User: What surface does this antibody cover? Its target is a BRCT domain-containing protein from flowering plants (Mesangiospermae), possibly just one domain of it.

Target sequence: MTEGSSPAKTFVGVRFLLLGFDPFDEHQVRSKLVDCGGEDVAYYSPNCTHVIVDKIVYDDPVCVAARNDAKTLVTALWVHHSFDVGLPIDPTSALLEAGDLFH

Starting heavy and light variable domains: VH: QVQLKESGPGLVAPSQSLSITCTVSGFSLTDAAINWVRQPPEKGLEWLGMINPSGTKDYNSALKSRLSITKDNSKSQVFLKMNSLQTDDTARYYCAMLTGVYGIAYWGQGTLVTVSA VL: NIMMTQSPSSLAVSAGEKVTMSCKSSQSFLGDVSAYYGMAWYQQKPGQSPKLLIYWGSNRYSGVPDRFTGSGSGTDFTLTINSVQTEDLAVYYCHQFDEDFTFGGGTKLEIK

Predicted structure:
């Protein structure tokens, strides 16, 4: 269940990089992050906290970098679910593949 | 479909200010970072700065005191202002889109700015 | 500031030959294992805007022929063209995404 208006602070402290999305999906994901306090950092840097990819590909250079630099590596499901509940969910919850919580 | 086009003054006198407009199409300025890069004649590329989707700006530390980057999302325009021009500021000025992990994938054609008495 | 040094400044080869050019940074990018993610290569043909060839040190951008190969780690990066074509006449720039987004000075490739 979503709130009547999304909390403006769900993604405060999230400095994110979006990768691999088509333009429509990217806009939807970015809008949720930015509207709720997230900051788009535009490129991979020490300031980046979250790498958000369309699909996690284990050996993809950005996924390897994110794991090795201890950045939060998630898909759009994390963004959509966190937006819906009004707080950032546990990134490992994106592994709830048996449930229909989110795409 | 992504296009960027620079429009600038062509000729500028020393000590004056440069103003260049980058007009973009095929994407929203709320979705992409726009970079400014210049290239003096017969020389290499020099990054000047960028403006992020949120409006946050970064500048080349050596030039920061002379640069200002702003944008108007509703007009799809990004603006570069550089103060106190000298003859060694003569260059082709590009605006270009930073695309996530790919780097600077889309470039305008550039506009030549000549600084001469 | 991170300084990027390219070598050689220019070279000339015959079509079909293998070309290797070097880019060295004054220090490593963004931590040890992530040495790639601050590095890109650009091609600039005469009279044209730069064109992205390689991102993250070794990944070819869309539409880039497979004769272009990026490699390296730490501070030492290499662009290789395995069989040079006449349309490869250009200046090649390396570029890093750390402090001040520094470009290398360029390597000019000519075809004899």

Expert: It covers a loop running from the target's Asp40 to Pro46, flanked by helical patches around Arg30 and Ala65, with Leu19 on a nearby strand. Numbering is sequential along each chain, not by an antibody scheme. All structures and binding changes here are computed predictions, not measurements.

User: What does heavy asparagine 52 to tyrosine do?

Expert: It is predicted to improve binding. In CDR-H2, Asn52 only grazes the target's Asp40, Val41 and Ala42, whereas tyrosine rests against Val41, Ala42 and Tyr43. The broad ring probably covers nonpolar surface that the short amide leaves open. This design becomes the current lead.

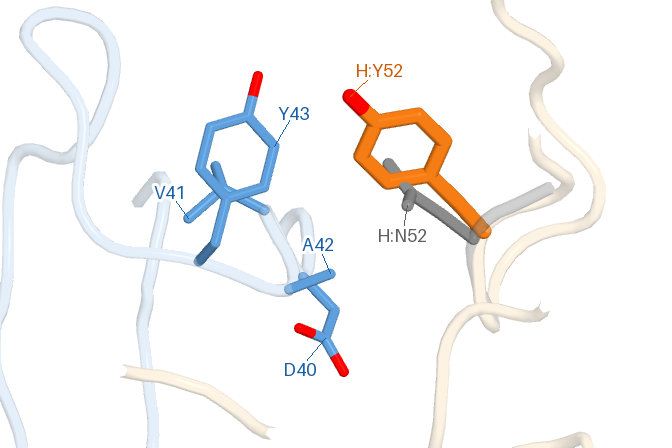
Heavy asparagine 52 to tyrosine beside target Asp40 to Tyr43, with the old side chain gray, the new one orange and target residues blue. The close-ups each come from a single predicted structure, whose polar contacts are dashed; only those that persist from model to model count as bonds in the text.

User: And heavy serine 54 to glutamine with heavy leucine 98 to isoleucine?

Expert: The pair is predicted to improve binding and is carried forward. Ser54 has no lasting contact, but the longer glutamine reaches target Val34 and hydrogen-bonds to the backbone of Gly38 and Asp40. Position 98 meets target Tyr43 either way, and heavy Gly100 gains a backbone hydrogen bond with target Ala42. Glutamine's reach is a plausible cause, though neither substitution is tested alone.

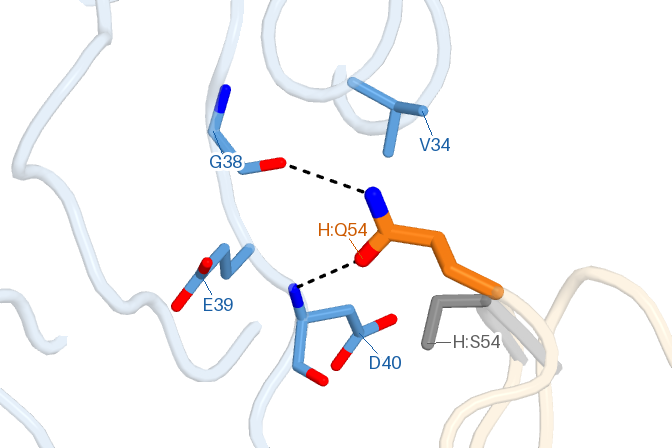
Heavy serine 54 to glutamine, with target Val34, Gly38, Glu39 and Asp40.

User: What about heavy isoleucine 98 to valine, plus light tyrosine 37 to asparagine, aspartate 98 to tyrosine and phenylalanine 101 to proline?

Expert: Predicted binding is essentially unchanged, so the current lead stays. Heavy Val98 adds contact with target Ala42, and light Tyr98 settles on Pro46. However, light 37 lets go of target Tyr44 and Ala65, and light 101 of Tyr43. The gains and losses may cancel.

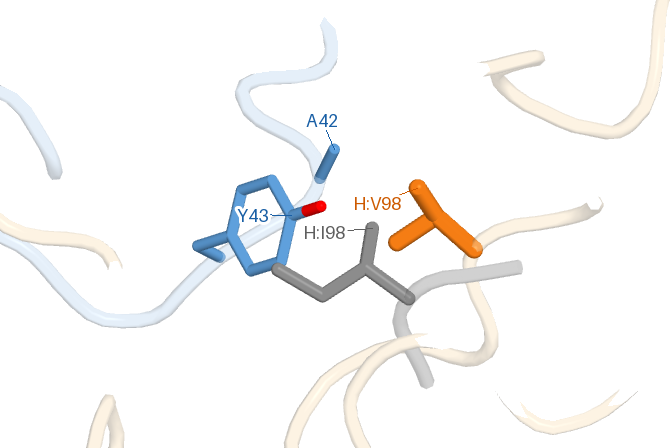
Heavy isoleucine 98 to valine, with target Ala42 and Tyr43.

User: How does heavy glycine 100 to leucine fare?

Expert: It is predicted to impair binding severely, and is dropped. This CDR-H3 glycine forms backbone-to-backbone hydrogen bonds with target Ala42 and Tyr44, while the leucine design cannot be placed reliably on the target. Such a close approach probably leaves little room for a bulky side chain.

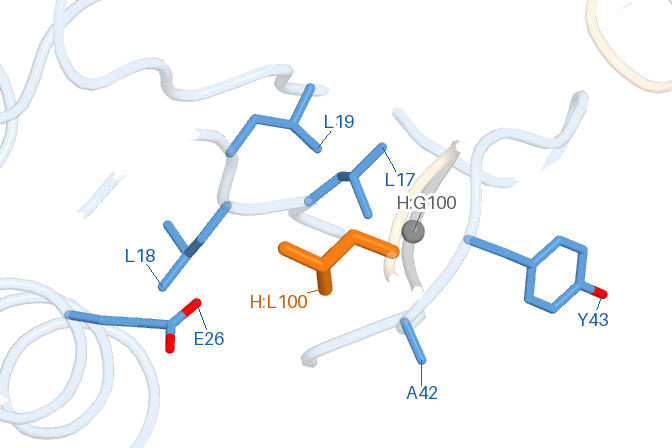
Heavy glycine 100 to leucine, with target Leu17, Leu19, Ala42 and Tyr43.

User: Take heavy glutamine 54 to glutamate and isoleucine 98 to arginine, with light tyrosine 37 to phenylalanine.

Expert: These are predicted to impair binding greatly, so none is kept. With no trustworthy bound arrangement, only the old contacts offer clues. Glutamate cannot donate glutamine's hydrogen bonds and would sit near the target's acidic Asp40. Arginine brings charge where isoleucine meets target Tyr43, and light 37 loses its hydroxyl. Any of these could contribute.

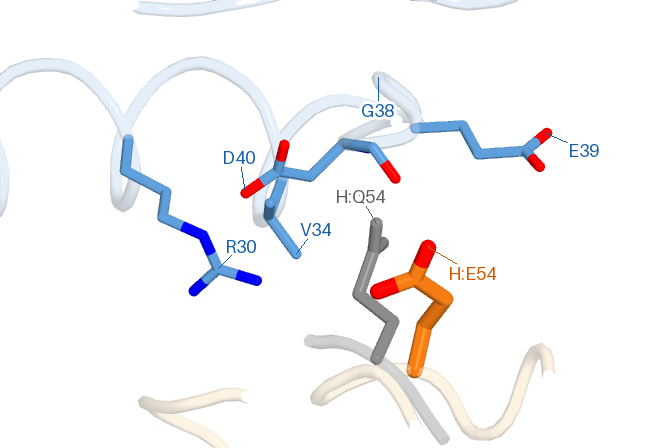
Heavy glutamine 54 to glutamate, with target Arg30, Val34 and Gly38 to Asp40.

User: What of heavy isoleucine 98 to tryptophan and glycine 100 to aspartate?

Expert: Together they are predicted to impair binding, and the current lead stands. Trp98 keeps contact with target Tyr43 and hydrogen-bonds to Ala42's backbone. Asp100 loses glycine's backbone bonds, lying against the target's nonpolar Leu19 and near negatively charged Glu26, likely a poor setting for an acid. Heavy Met50 also loses target Tyr43.

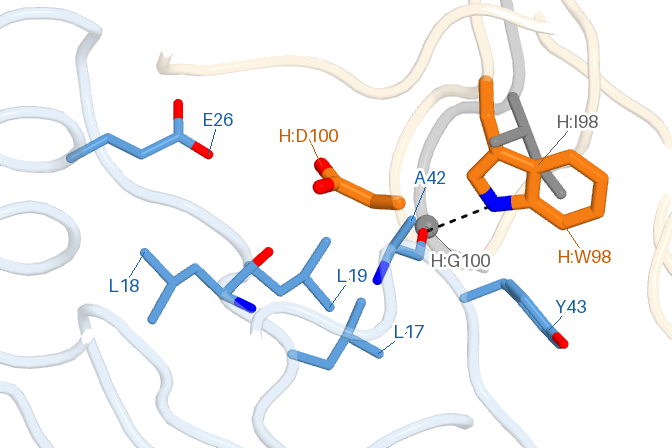
Heavy glycine 100 to aspartate and isoleucine 98 to tryptophan, with target Leu19, Glu26, Ala42 and Tyr43.

User: Next is heavy alanine 32 to serine, with light valine 33 to alanine and glycine 38 to leucine.

Expert: This design is predicted to improve binding and becomes the current lead. The contacts do not explain why. Heavy 32 stays clear of the target, light 33 gives up contact with target Asn68 and Asp69, and light Leu38 merely brushes Tyr44 and Pro46.

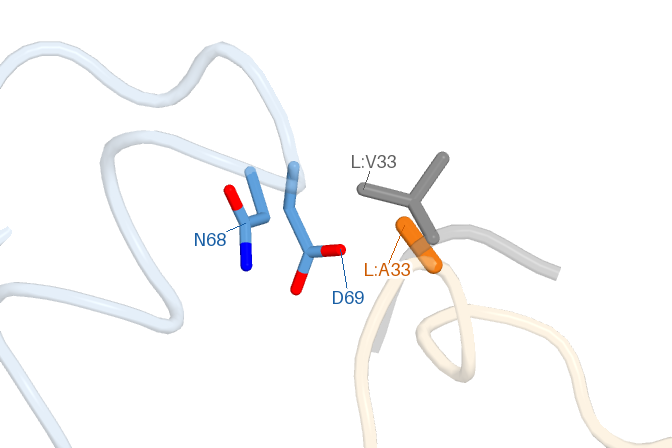
Light valine 33 to alanine, with target Asn68 and Asp69.

User: Suppose we combine heavy tyrosine 52 to histidine and proline 53 to alanine with light tryptophan 56 to valine and phenylalanine 101 to methionine?

Expert: That is predicted to impair binding sharply and is discarded. No dependable complex emerges. In the current lead, heavy 52 and 53 cover target Asp40 to Ala42, light Phe101 meets Tyr43, and light Trp56 spans Tyr44, Pro61, Val62 and Ala65. Shrinking or removing all four rings probably costs too much contact surface.

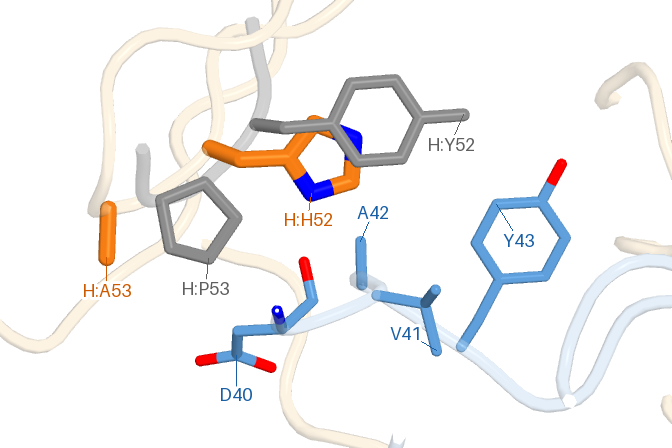
Heavy tyrosine 52 to histidine and proline 53 to alanine, with target Asp40 to Tyr43.

User: And heavy tyrosine 52 to valine alone?

Expert: Even alone, it is predicted to impair binding strongly, so tyrosine stays. Valine touches target Ala42 instead of Val41, and heavy Gly100 loses its backbone bond to Ala42. Being nonpolar is apparently not enough here; the ring's size and shape seem to matter.

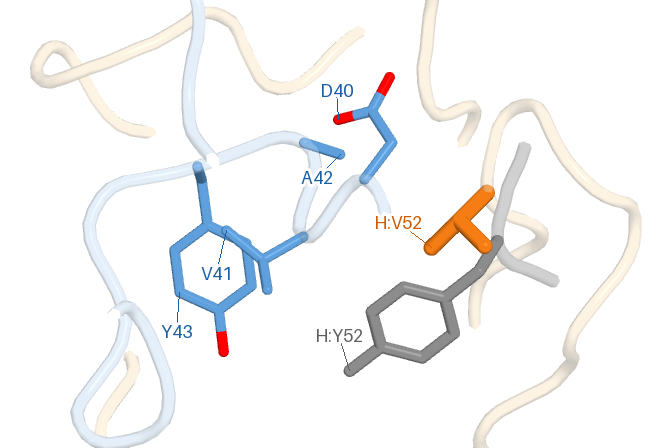
Heavy tyrosine 52 to valine, with target Asp40 to Tyr43.

User: How about heavy proline 53 to asparagine, threonine 99 to isoleucine and valine 101 to alanine, with light tyrosine 36 to glycine?

Expert: The set is predicted to impair binding markedly and is left behind. Asn53 gains a hydrogen bond to target Asp40, but Ile99 has no stable contact, Ala101 keeps Leu19 while losing Val62, and light 36 loses Ala65. Heavy Gly100's bond to target Tyr44 also goes. These losses plausibly outweigh the new polar contact.

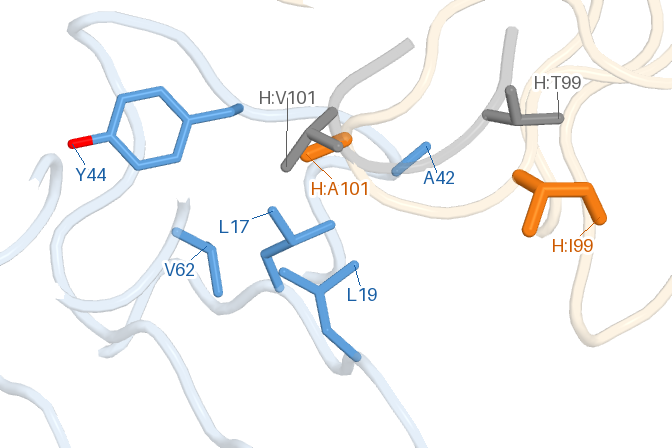
Heavy valine 101 to alanine and threonine 99 to isoleucine, with target Leu19, Ala42, Tyr44 and Val62.

User: What follows from heavy tyrosine 52 to asparagine and isoleucine 98 to leucine, with light leucine 38 to isoleucine?

Expert: They are predicted to impair binding substantially, leaving the current lead in place. Asn52 gives up target Val41 and only skims Asp40, the antibody shifts, and heavy Gly100 loses its bond to target Ala42. The other two contacts change little, so the missing ring is the likeliest cause.

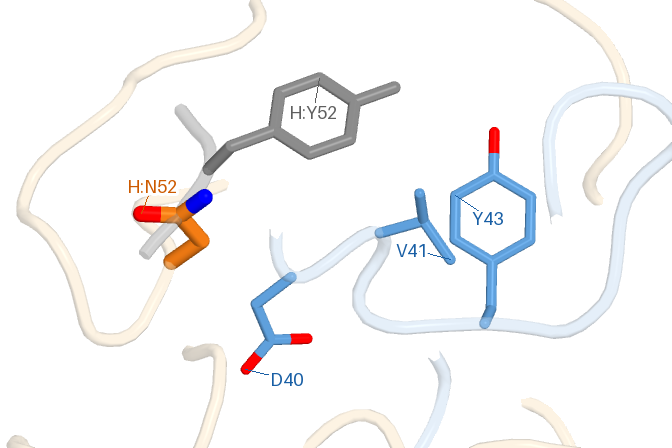
Heavy tyrosine 52 to asparagine, with target Asp40, Val41 and Tyr43.

User: Consider heavy proline 53 to valine and tyrosine 102 to glycine, plus light aspartate 32 to glycine and tyrosine 37 to arginine.

Expert: These are predicted to improve binding, and all enter the current lead. Val53 keeps target Asp40 but not Ala42, Arg37 reaches Ala65, Gly102 grazes Tyr43, and light 32 remains out of contact. Heavy Asp31 gains a hydrogen bond to target His27, and light Phe97's backbone gains one to Tyr43. Those may offset contacts lost by heavy Gly100 and Val101, but no single substitution can be credited.

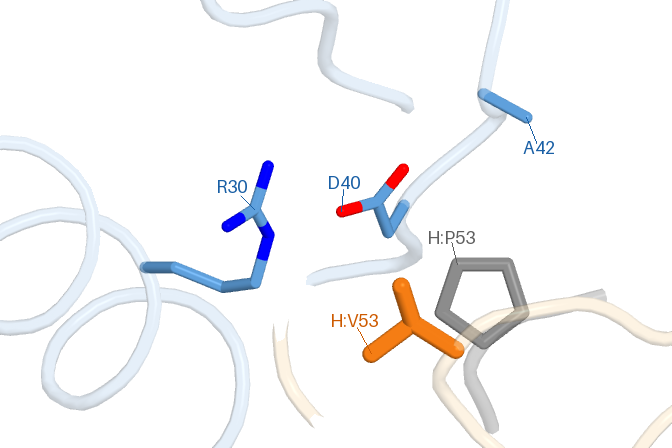
Heavy proline 53 to valine, with target Arg30, Asp40 and Ala42.

User: What about heavy aspartate 31 to glycine and glycine 100 to alanine, with light leucine 38 to phenylalanine and tyrosine 55 to histidine?

Expert: This combination is predicted to impair binding and is not retained. Heavy 31 loses its salt bridge with target Arg30 and its hydrogen bond to His27, which may explain the decline. Ala100 preserves the backbone bond to target Tyr44, Phe38 adds packing along Tyr44 to Pro46, and light 55 stays off the target.

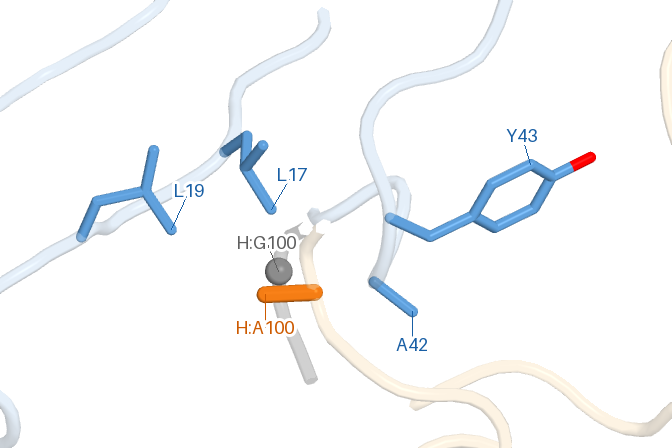
Heavy glycine 100 to alanine, with target Leu17, Leu19, Ala42 and Tyr43.

User: And heavy threonine 99 to valine, with light glycine 32 to aspartate and aspartate 98 to phenylalanine?

Expert: The trio is predicted to improve binding, giving a new current lead. Light Asp32 forms a salt bridge with target Lys71, despite sitting near like-charged Asp69, and Phe98 lies against Pro46. Both may help. Val99 makes no lasting contact, while heavy Val101 regains target Leu19 and takes over the backbone bond to Tyr44 from Gly100.

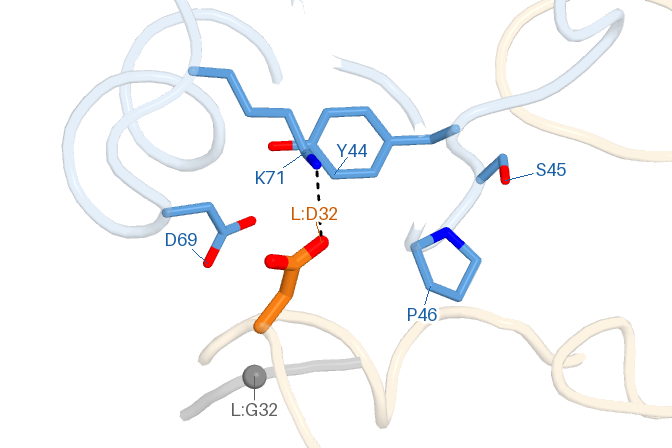
Light glycine 32 to aspartate, with target Pro46, Asp69 and Lys71.

User: How do heavy tyrosine 52 to glutamate and light phenylalanine 101 to isoleucine compare?

Expert: They are predicted to impair binding drastically and are dropped. Light Ile101 still meets target Tyr43, but Glu52 trades packing on Val41 and Ala42 for a faint touch on Asp40 and Val41. Heavy Val101's bond to target Tyr44 disappears too. An acid beside Asp40 is probably a poor replacement for the ring.

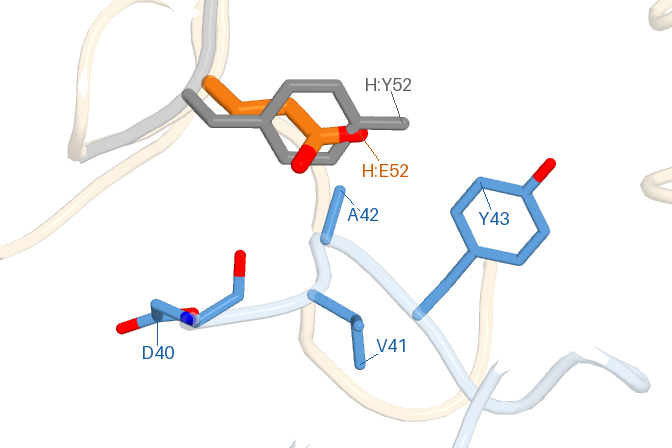
Heavy tyrosine 52 to glutamate, with target Asp40 to Tyr43.

User: What happens with heavy valine 53 to threonine, plus light aspartate 32 to glycine and leucine 38 to glutamate?

Expert: These are predicted to impair binding, so the current lead holds. Thr53 hydrogen-bonds to target Asp40 but leaves Arg30, and light Arg37 gains a salt bridge with Asp69. Probably outweighing those gains, Gly32 loses target Lys71, Glu38 loses Tyr43 and Pro46, and light Ala33 and Ser34 lose their hydrogen bonds to Asp69.

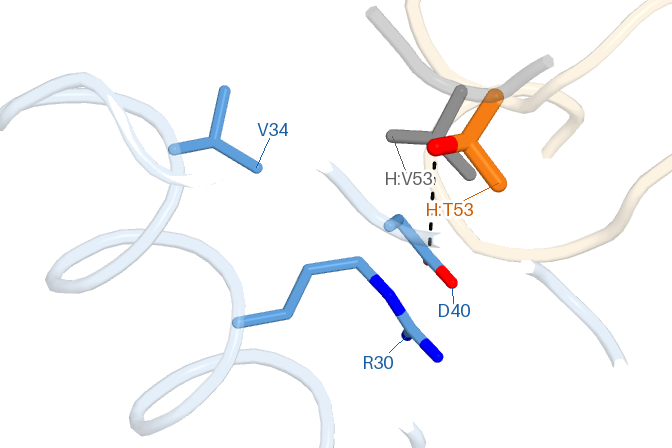
Heavy valine 53 to threonine, with target Arg30, Val34 and Asp40.

User: Which design is best overall, and what does this target want?

Expert: The current lead is best, and is predicted to bind far better than the start. It carries heavy Ser32, Tyr52, Val53, Gln54, Ile98, Val99 and Gly102, and light Ala33, Arg37, Leu38 and Phe98.

Final sequences: VH: QVQLKESGPGLVAPSQSLSITCTVSGFSLTDSAINWVRQPPEKGLEWLGMIYVQGTKDYNSALKSRLSITKDNSKSQVFLKMNSLQTDDTARYYCAMIVGVGGIAYWGQGTLVTVSA VL: NIMMTQSPSSLAVSAGEKVTMSCKSSQSFLGDASAYRLMAWYQQKPGQSPKLLIYWGSNRYSGVPDRFTGSGSGTDFTLTINSVQTEDLAVYYCHQFFEDFTFGGGTKLEIK

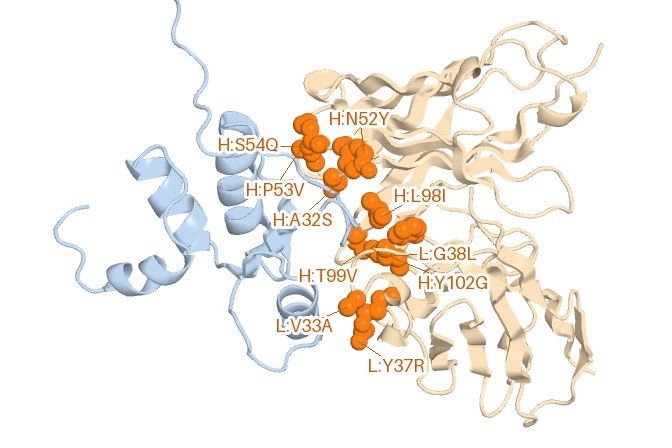
The final complex, target pale blue and binder pale orange, with side chains that differ from the start as orange spheres.

The predictions most clearly favor tyrosine at heavy 52, over target Val41 and Ala42, and glycine at heavy 100, where CDR-H3 approaches the target's backbone. Both are supported by single substitutions.

With less certainty, they favor nonpolar side chains around the central loop: heavy Ile98 and light Leu38, Phe97 and Phe101 on target Tyr43, light Phe98 on Pro46, light Trp56 across Tyr44 and the neighboring helix, and heavy Val101 on Leu19. At the edges they favor polar partners: heavy Asp31 for target His27 and Arg30, heavy Gln54 for Asp40's backbone, light Ser34 for Asp69 and light Asp32 for Lys71.

They disfavor small side chains at heavy 52 and bulk at heavy 100. Acids at heavy 52, 54 or 100, near target Asp40 or Glu26, also look best avoided, although each appears only alongside other substitutions.